A tryptophan sits on a strand of 7,8-dihydroneopterin aldolase from Bacillales, a folate biosynthesis enzyme and the target here. It shares the binding site with a leucine-bearing helix and a proline-rich loop.

The target's sequence is: MDYIHVKDMEFWGNHGVFPEETRLGQRFRLSVSLALSLKEAGELDDLNKSVNYGDVFMRCERIMEGSPVKLLETLAETVANDLLTTYKGLVEGCRVEVIKPDPPIPGHYKEVSVEITRGRFS

The 63-residue minibinder starts as: GYDNLNKDEQRIAHLLVKRYYENLDDEEVKEDAKEQMQEILGLSMDEYLEEFKPYLDKKFLRR

Predicted starting complex, target first:
Amino acid sequence: MDYIHVKDMEFWGNHGVFPEETRLGQRFRLSVSLALSLKEAGELDDLNKSVNYGDVFMRCERIMEGSPVKLLETLAETVANDLLTTYKGLVEGCRVEVIKPDPPIPGHYKEVSVEITRGRFS
Amino acid sequence: GYDNLNKDEQRIAHLLVKRYYENLDDEEVKEDAKEQMQEILGLSMDEYLEEFKPYLDKKFLRR
Repeated sequence: MDYIHVKDMEFWGNHGVFPEETRLGQRFRLSVSLALSLKEAGELDDLNKSVNYGDVFMRCERIMEGSPVKLLETLAETVANDLLTTYKGLVEGCRVEVIKPDPPIPGHYKEVSVEITRGRFS
Repeated sequence: GYDNLNKDEQRIAHLLVKRYYENLDDEEVKEDAKEQMQEILGLSMDEYLEEFKPYLDKKFLRR
């Protein structure tokens, strides 16, 4: 299984449940990994046999900077479903990690994140 | 107020507040950040900081 990684995409959104989140907005980071075979694309130098990472970014941007949702789990699920549906027949699975770098919750920690795997990823 | 900001304006507010917190011992930079918040966004930095101070302190101090 080969992979395309689009790592540490940054977006701005009002997702969450706290006033600091829904009213002020915050940064989110998103990383996706797409599981597919890259052999034919590499042998033929053919983008149609691979995934355009610019298209992946734009689709992620639409979701992440779109209508607010409450949960990171919802963002991750929505991104995973969109990517698997869009690239059906080419992408077999994906991993999606959504990160809140600066969550407004008590404690000392770097960040919080949700990571999911869908389809045949490994 | 800040509830009427679009996402680009929310990003600008964030950057101005970040600049403020990164320059706490530089009165000229802090005053410039306050002036730009008012000029660009029509917002009072002091009101913004007062309403969300615990969150902003945690976000920009000792992270």

The binder's first helix lies against target Trp12, while its third runs past target Leu24 to the loop around Pro104. Every structure and effect on binding described here is computed, not measured. Each variant is made from, and compared with, the best design so far, called the incumbent.

What happens when Arg11Lys changes a first-helix residue resting on target Trp12, and Lys58Ala removes a third-helix side chain hydrogen-bonded to the backbone of target Ile105 and Gly107? The pair is predicted to boost binding greatly and is carried forward. Lys11 still meets the tryptophan, while Ala58 nestles against target Pro104, Ile105 and Pro106. A methyl group may suit that nonpolar stretch, though neither substitution can be credited alone.

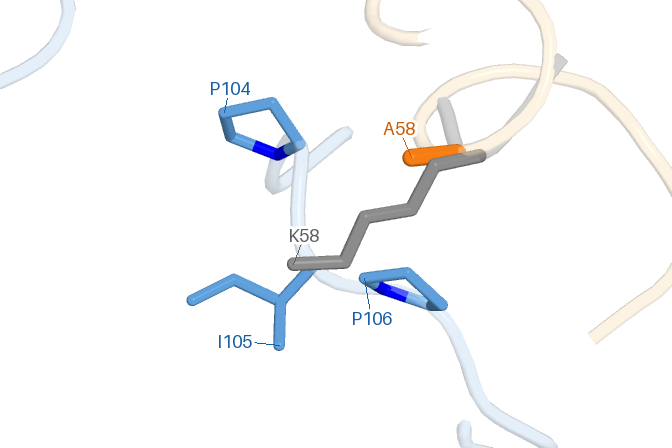
Lys58Ala beside target Pro104, Ile105 and Pro106, with the old binder laid onto the new pose, the old side chain gray, the new orange and target residues blue. In every panel, a dashed line is a polar contact in that particular model; the text counts only contacts that most of the models share.

Binder Lys59 hydrogen-bonds to target Gln26 and the Asp102 backbone, and leans on Asp102 and Pro104. How does Lys59Ala fare? It is computed to be very unfavorable and is dropped. Alanine touches only Asp102, so it may be too small to replace what lysine supplies.

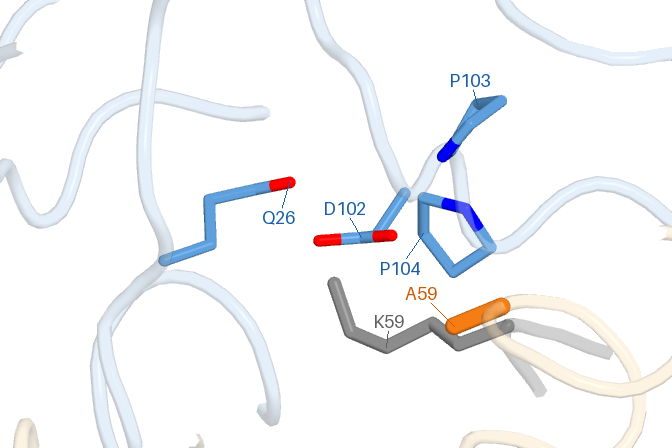
Lys59Ala with target Gln26, Asp102, Pro103 and Pro104.

What about Lys11Arg with His14Gln, at binder positions that both contact target Trp12? Predicted binding hardly moves, and the incumbent stays. Both new residues keep that contact, and Gln14 adds a hydrogen bond to the backbone of target Gly25, without evident net benefit.

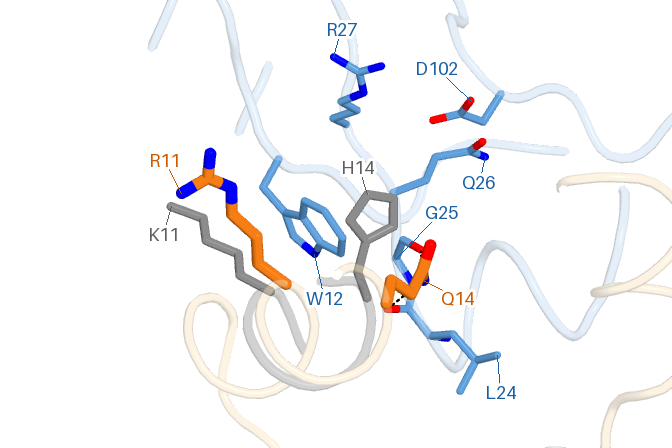
His14Gln and Lys11Arg near target Trp12, Gly25 and Arg27.

And if Lys59Val replaces the same lysine that reaches target Gln26, Asp102 and Pro104? This is predicted to be helpful, and the variant becomes the incumbent. Val59 gives up the hydrogen bonds but, unlike alanine, touches Pro104, which suggests that nonpolar bulk counts here. Binder Arg62 also gains hydrogen bonds to the backbone of target Pro101 and Lys110.

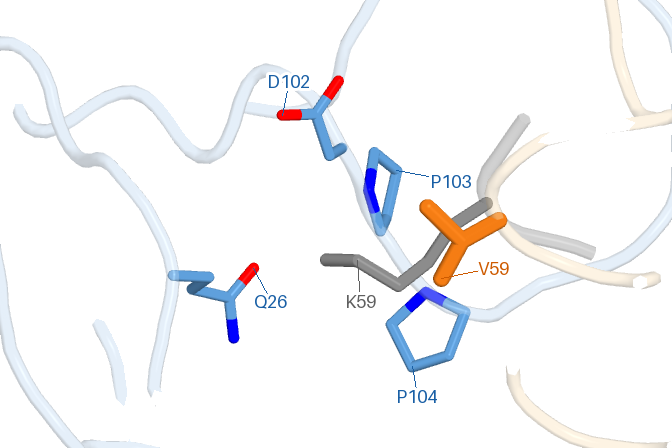
Lys59Val with target Gln26, Asp102, Pro103 and Pro104.

How do Lys11Leu, facing target Trp12, and Ala58Leu, facing target Pro104 and Pro106, do together? They are predicted to diminish binding sharply, and neither is kept. The leucines retain those partners, while binder Arg62 loses touch with target Pro103. These contacts do little to explain so large a drop.

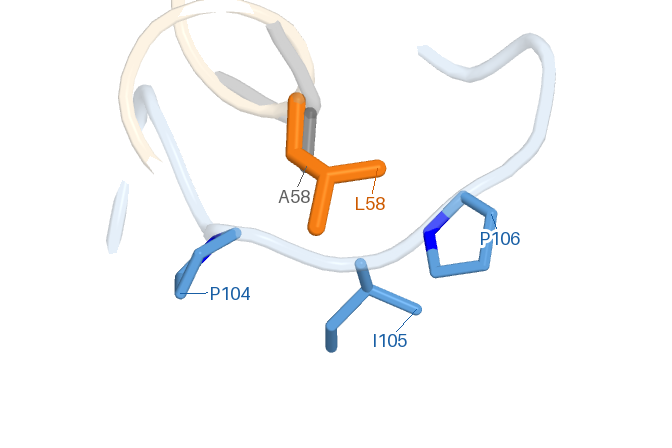
Ala58Leu beside target Pro104, Ile105 and Pro106.

Tyr48, in the binder's third helix, rests on target Leu24. Does Tyr48Phe make a difference? It is predicted to be harmless but no improvement, so tyrosine stays. Phe48 holds the same contact amid some rearrangement elsewhere, suggesting that the hydroxyl is dispensable.

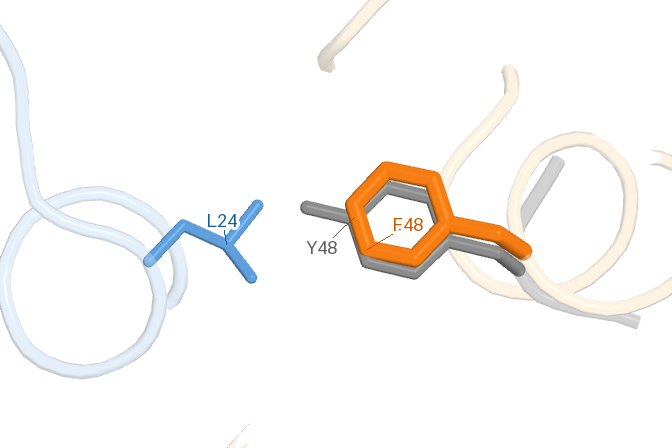
Tyr48Phe next to target Leu24.

In the first helix, binder Lys7 lies along target Trp12 and forms a salt bridge with target Glu65. What does Lys7Leu do? The substitution is computed to be unfavorable and is set aside. Leucine touches both partners but cannot pair with the glutamate's charge, the likely cost.

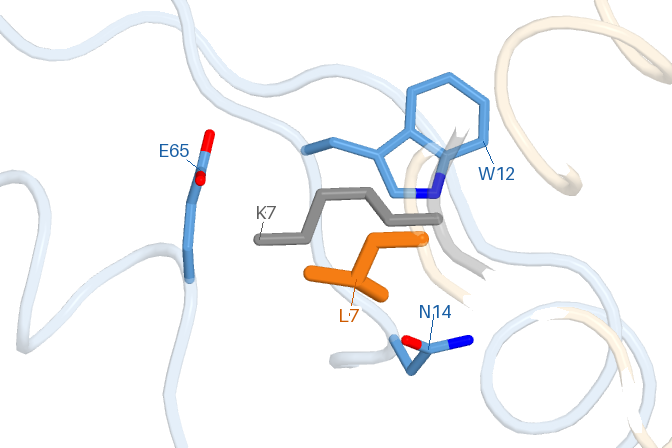
Lys7Leu with target Trp12, Asn14 and Glu65.

Binder His14 touches target Trp12, while neighboring Leu15 has no lasting contact with the target. What comes of His14Tyr with Leu15Asp? The combination is computed to be favorable, and both join the incumbent. Tyr14 lies against target Trp12 and Gln26 and hydrogen-bonds to target Asp102, while Asp15 forms a salt bridge with target Arg27. The longer aromatic side chain, the complementary charge or both could be responsible.

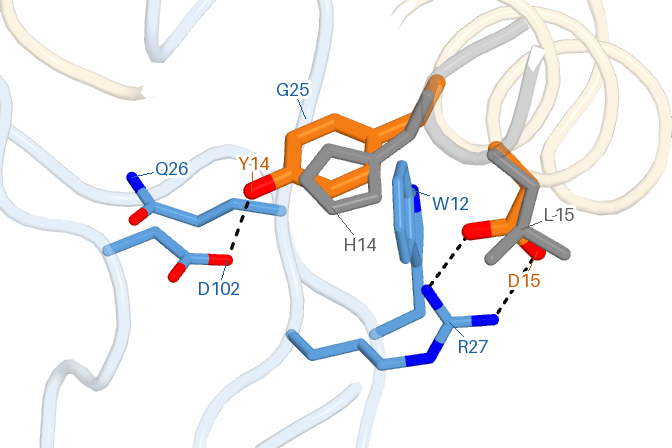
His14Tyr and Leu15Asp with target Trp12, Gln26, Arg27 and Asp102.

Gln10, also in the binder's first helix, hydrogen-bonds to target Trp12 and Asn14 and presses against Trp12 and Leu24. Where does Gln10Val lead? It is predicted to be very harmful, so glutamine remains. Valine meets target Trp12 and Gly25, but its side chain cannot hydrogen-bond, and binder Asp15 loses its salt bridge. Glutamine's polar contacts may help position the whole helix.

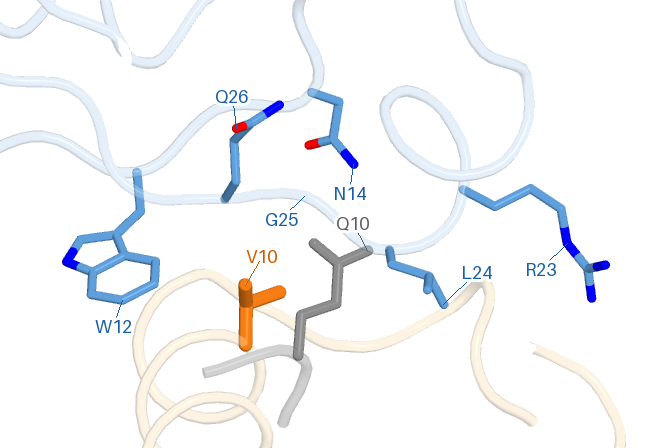
Gln10Val among target Trp12, Asn14, Leu24 and Gly25.

What if Lys11Arg, on target Trp12, comes with Ala33Leu, at a second-helix position that keeps no contact with the target? This variant is predicted to diminish binding and is discarded. Arg11 stays on the tryptophan, Leu33 finds no steady partner, and binder Arg62 loses its bond to the backbone of target Lys110. The contacts do not reveal which substitution is at fault.

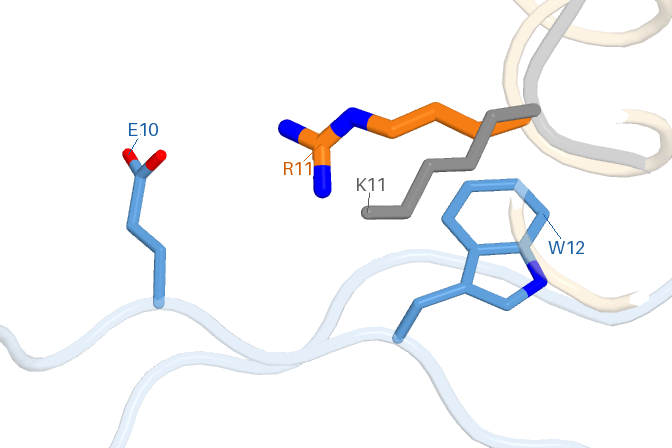
Lys11Arg near target Glu10 and Trp12.

Binder Phe52, in the third helix, covers target Arg23 and Leu24. How does Phe52Leu compare? It is computed to be unfavorable, leaving phenylalanine in place. Leu52 reaches only Leu24, so the broader ring probably spans this part of the target helix better.

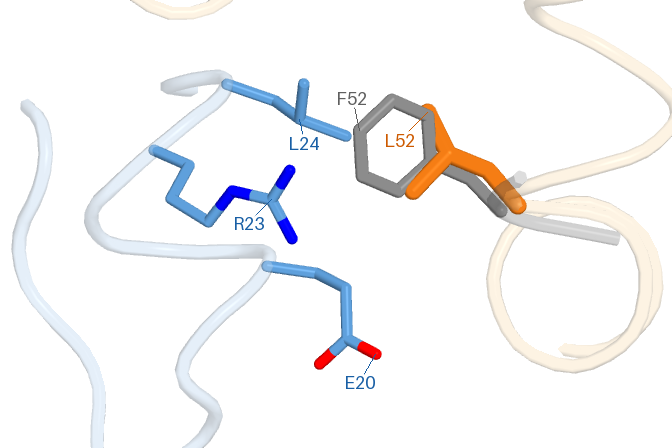
Phe52Leu with target Glu20, Arg23 and Leu24.

Asp3, in the binder's opening loop, pairs with the charge of target Arg23, and binder Tyr48 sits on target Leu24. What follows from Asp3Glu plus Tyr48Ala? Together they are predicted to diminish binding greatly and are rejected. Glu3 preserves the salt bridge, but Ala48 has no stable hold on the target, and binder Phe52 and Tyr55 also lose contacts. The missing ring is the likelier cause, though it is not tested alone.

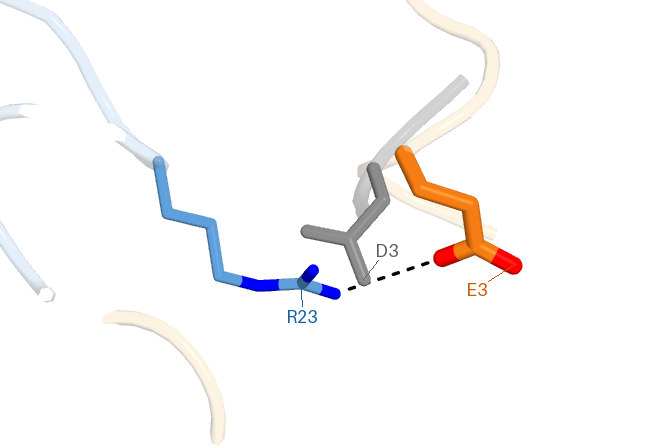
Asp3Glu beside target Arg23.

What does Lys11Tyr do, replacing a binder lysine that rests on target Trp12? It is predicted to be harmful, and lysine is retained. Tyr11 touches Trp12 and hydrogen-bonds to target Arg27, but binder Lys18 now lies near that positive arginine, and binder Tyr14 leaves target Gln26. Repulsion and lost packing may outweigh the gain.

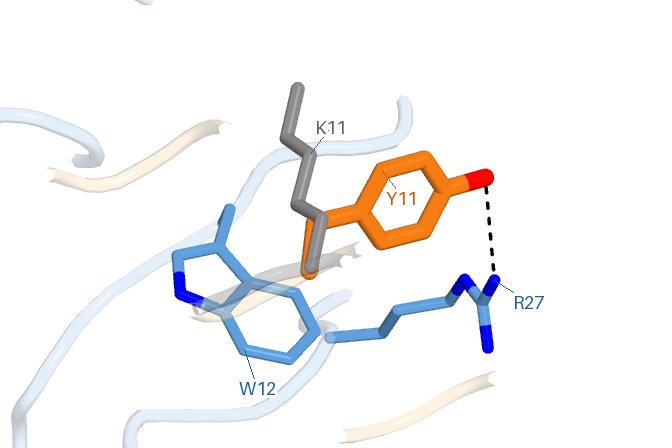
Lys11Tyr with target Trp12 and Arg27.

Binder Tyr14 engages target Trp12, Gln26 and Asp102, and binder Tyr48 meets target Leu24. How does the design respond to Tyr14Glu with Tyr48Pro? The pair is computed to be strongly unfavorable and goes no further. No reliable bound arrangement emerges, so new contacts cannot be read. Plausibly, glutamate repels Asp102 and proline disrupts the third helix.

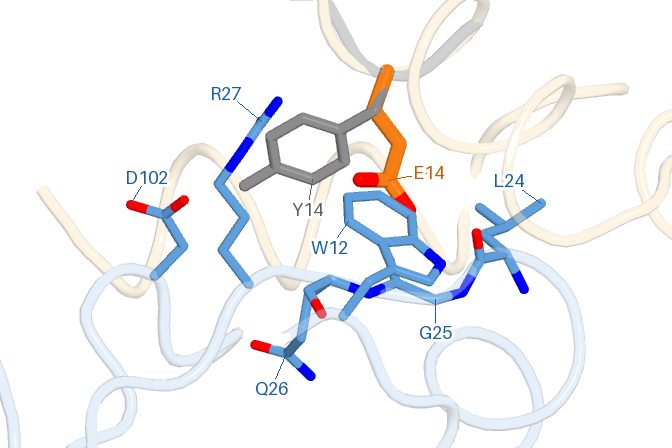
Tyr14Glu, with the variant laid onto the earlier design's pose, near target Trp12, Gln26 and Asp102.

Binder Ala58 touches target Pro104 and Pro106, while Arg62, in the binder's tail, hydrogen-bonds to the backbone of target Pro101, Tyr109 and Lys110. What is the effect of Ala58Asn with Arg62Ser? Predicted binding is about level, and the incumbent stands. Asn58 keeps both prolines, while Ser62 trades the backbone bonds for contact with Pro106, hinting that those bonds add little.

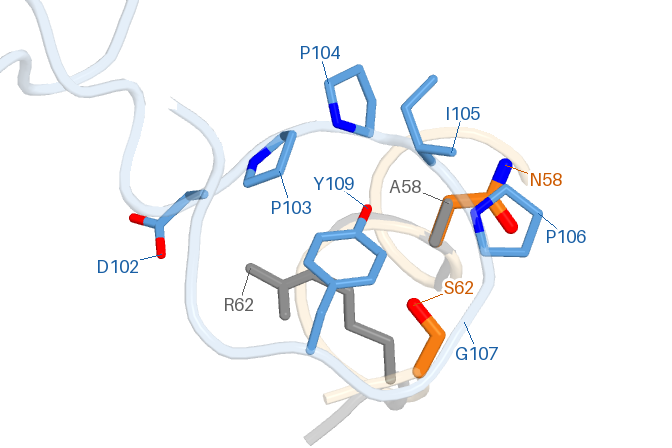
Arg62Ser and Ala58Asn along target Pro104, Pro106 and Tyr109.

What about Arg62Lys alone, replacing the arginine that makes those backbone bonds and leans on target Tyr109? It is computed to be neutral and is not adopted. Lys62 only grazes target Asp102, Gly107 and His108, again suggesting that the tail's contacts are optional.

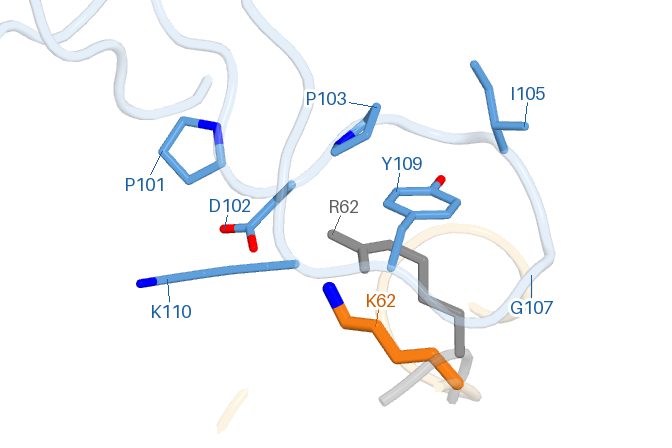
Arg62Lys near target Pro101, Asp102, Gly107, Tyr109 and Lys110.

Does Lys30Val matter, at a second-helix position with no consistent target partner? It is predicted to be harmless, with no gain to displace the incumbent. Valine does not engage the target either, which probably explains the tie.

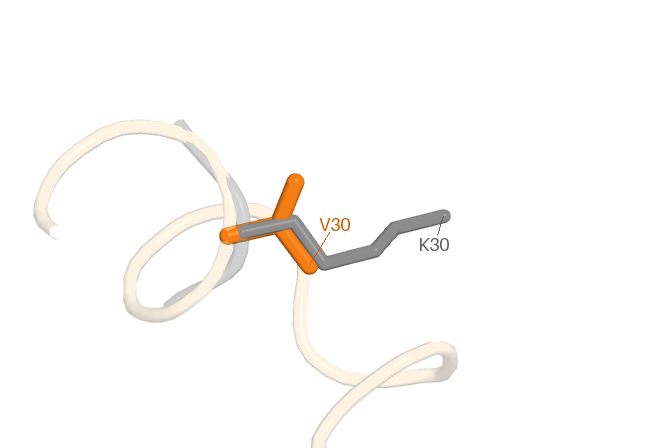
Lys30Val, with no target residue close enough to draw.

The best design overall carries Arg11Lys, His14Tyr, Leu15Asp, Lys58Ala and Lys59Val. Together these are predicted to boost binding greatly over the start, and the interface is modelled with confidence.

Its sequence is: GYDNLNKDEQKIAYDLVKRYYENLDDEEVKEDAKEQMQEILGLSMDEYLEEFKPYLDAVFLRR

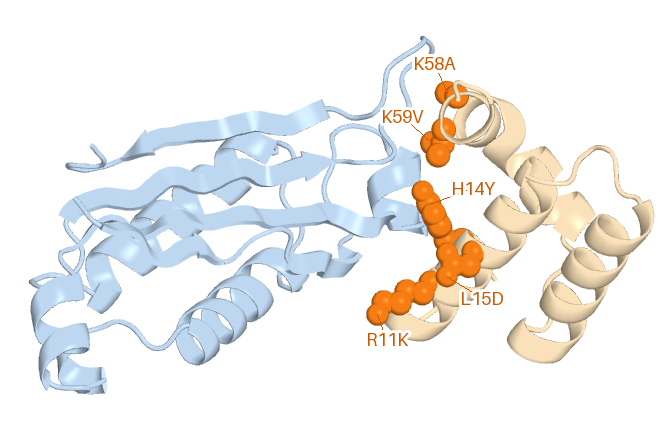
The whole final complex, with the target pale blue, the binder pale orange and side chains that differ from the start as orange spheres.

Around target Trp12, the predictions favor binder side chains that combine packing with polar contacts: Lys7 reaching target Glu65, and Gln10 bonding to target Trp12 and Asn14. They also favor Tyr14 and Asp15 as a pair, facing target Asp102 and Arg27. No variant that replaces binder Lys11 improves on it.

Over target Leu24, they favor aromatic rings, with tyrosine or phenylalanine at binder position 48 and phenylalanine at 52. Against the proline-rich loop, they favor compact nonpolar residues, alanine at 58 and valine at 59, while binder positions 30 and 62 appear tolerant. They argue against putting nonpolar residues at 7 or 10, shrinking 59 to alanine, or losing the rings over Leu24. On the weaker evidence of paired substitutions, they also discourage leucine at 58, an acid at 14 and proline within the third helix.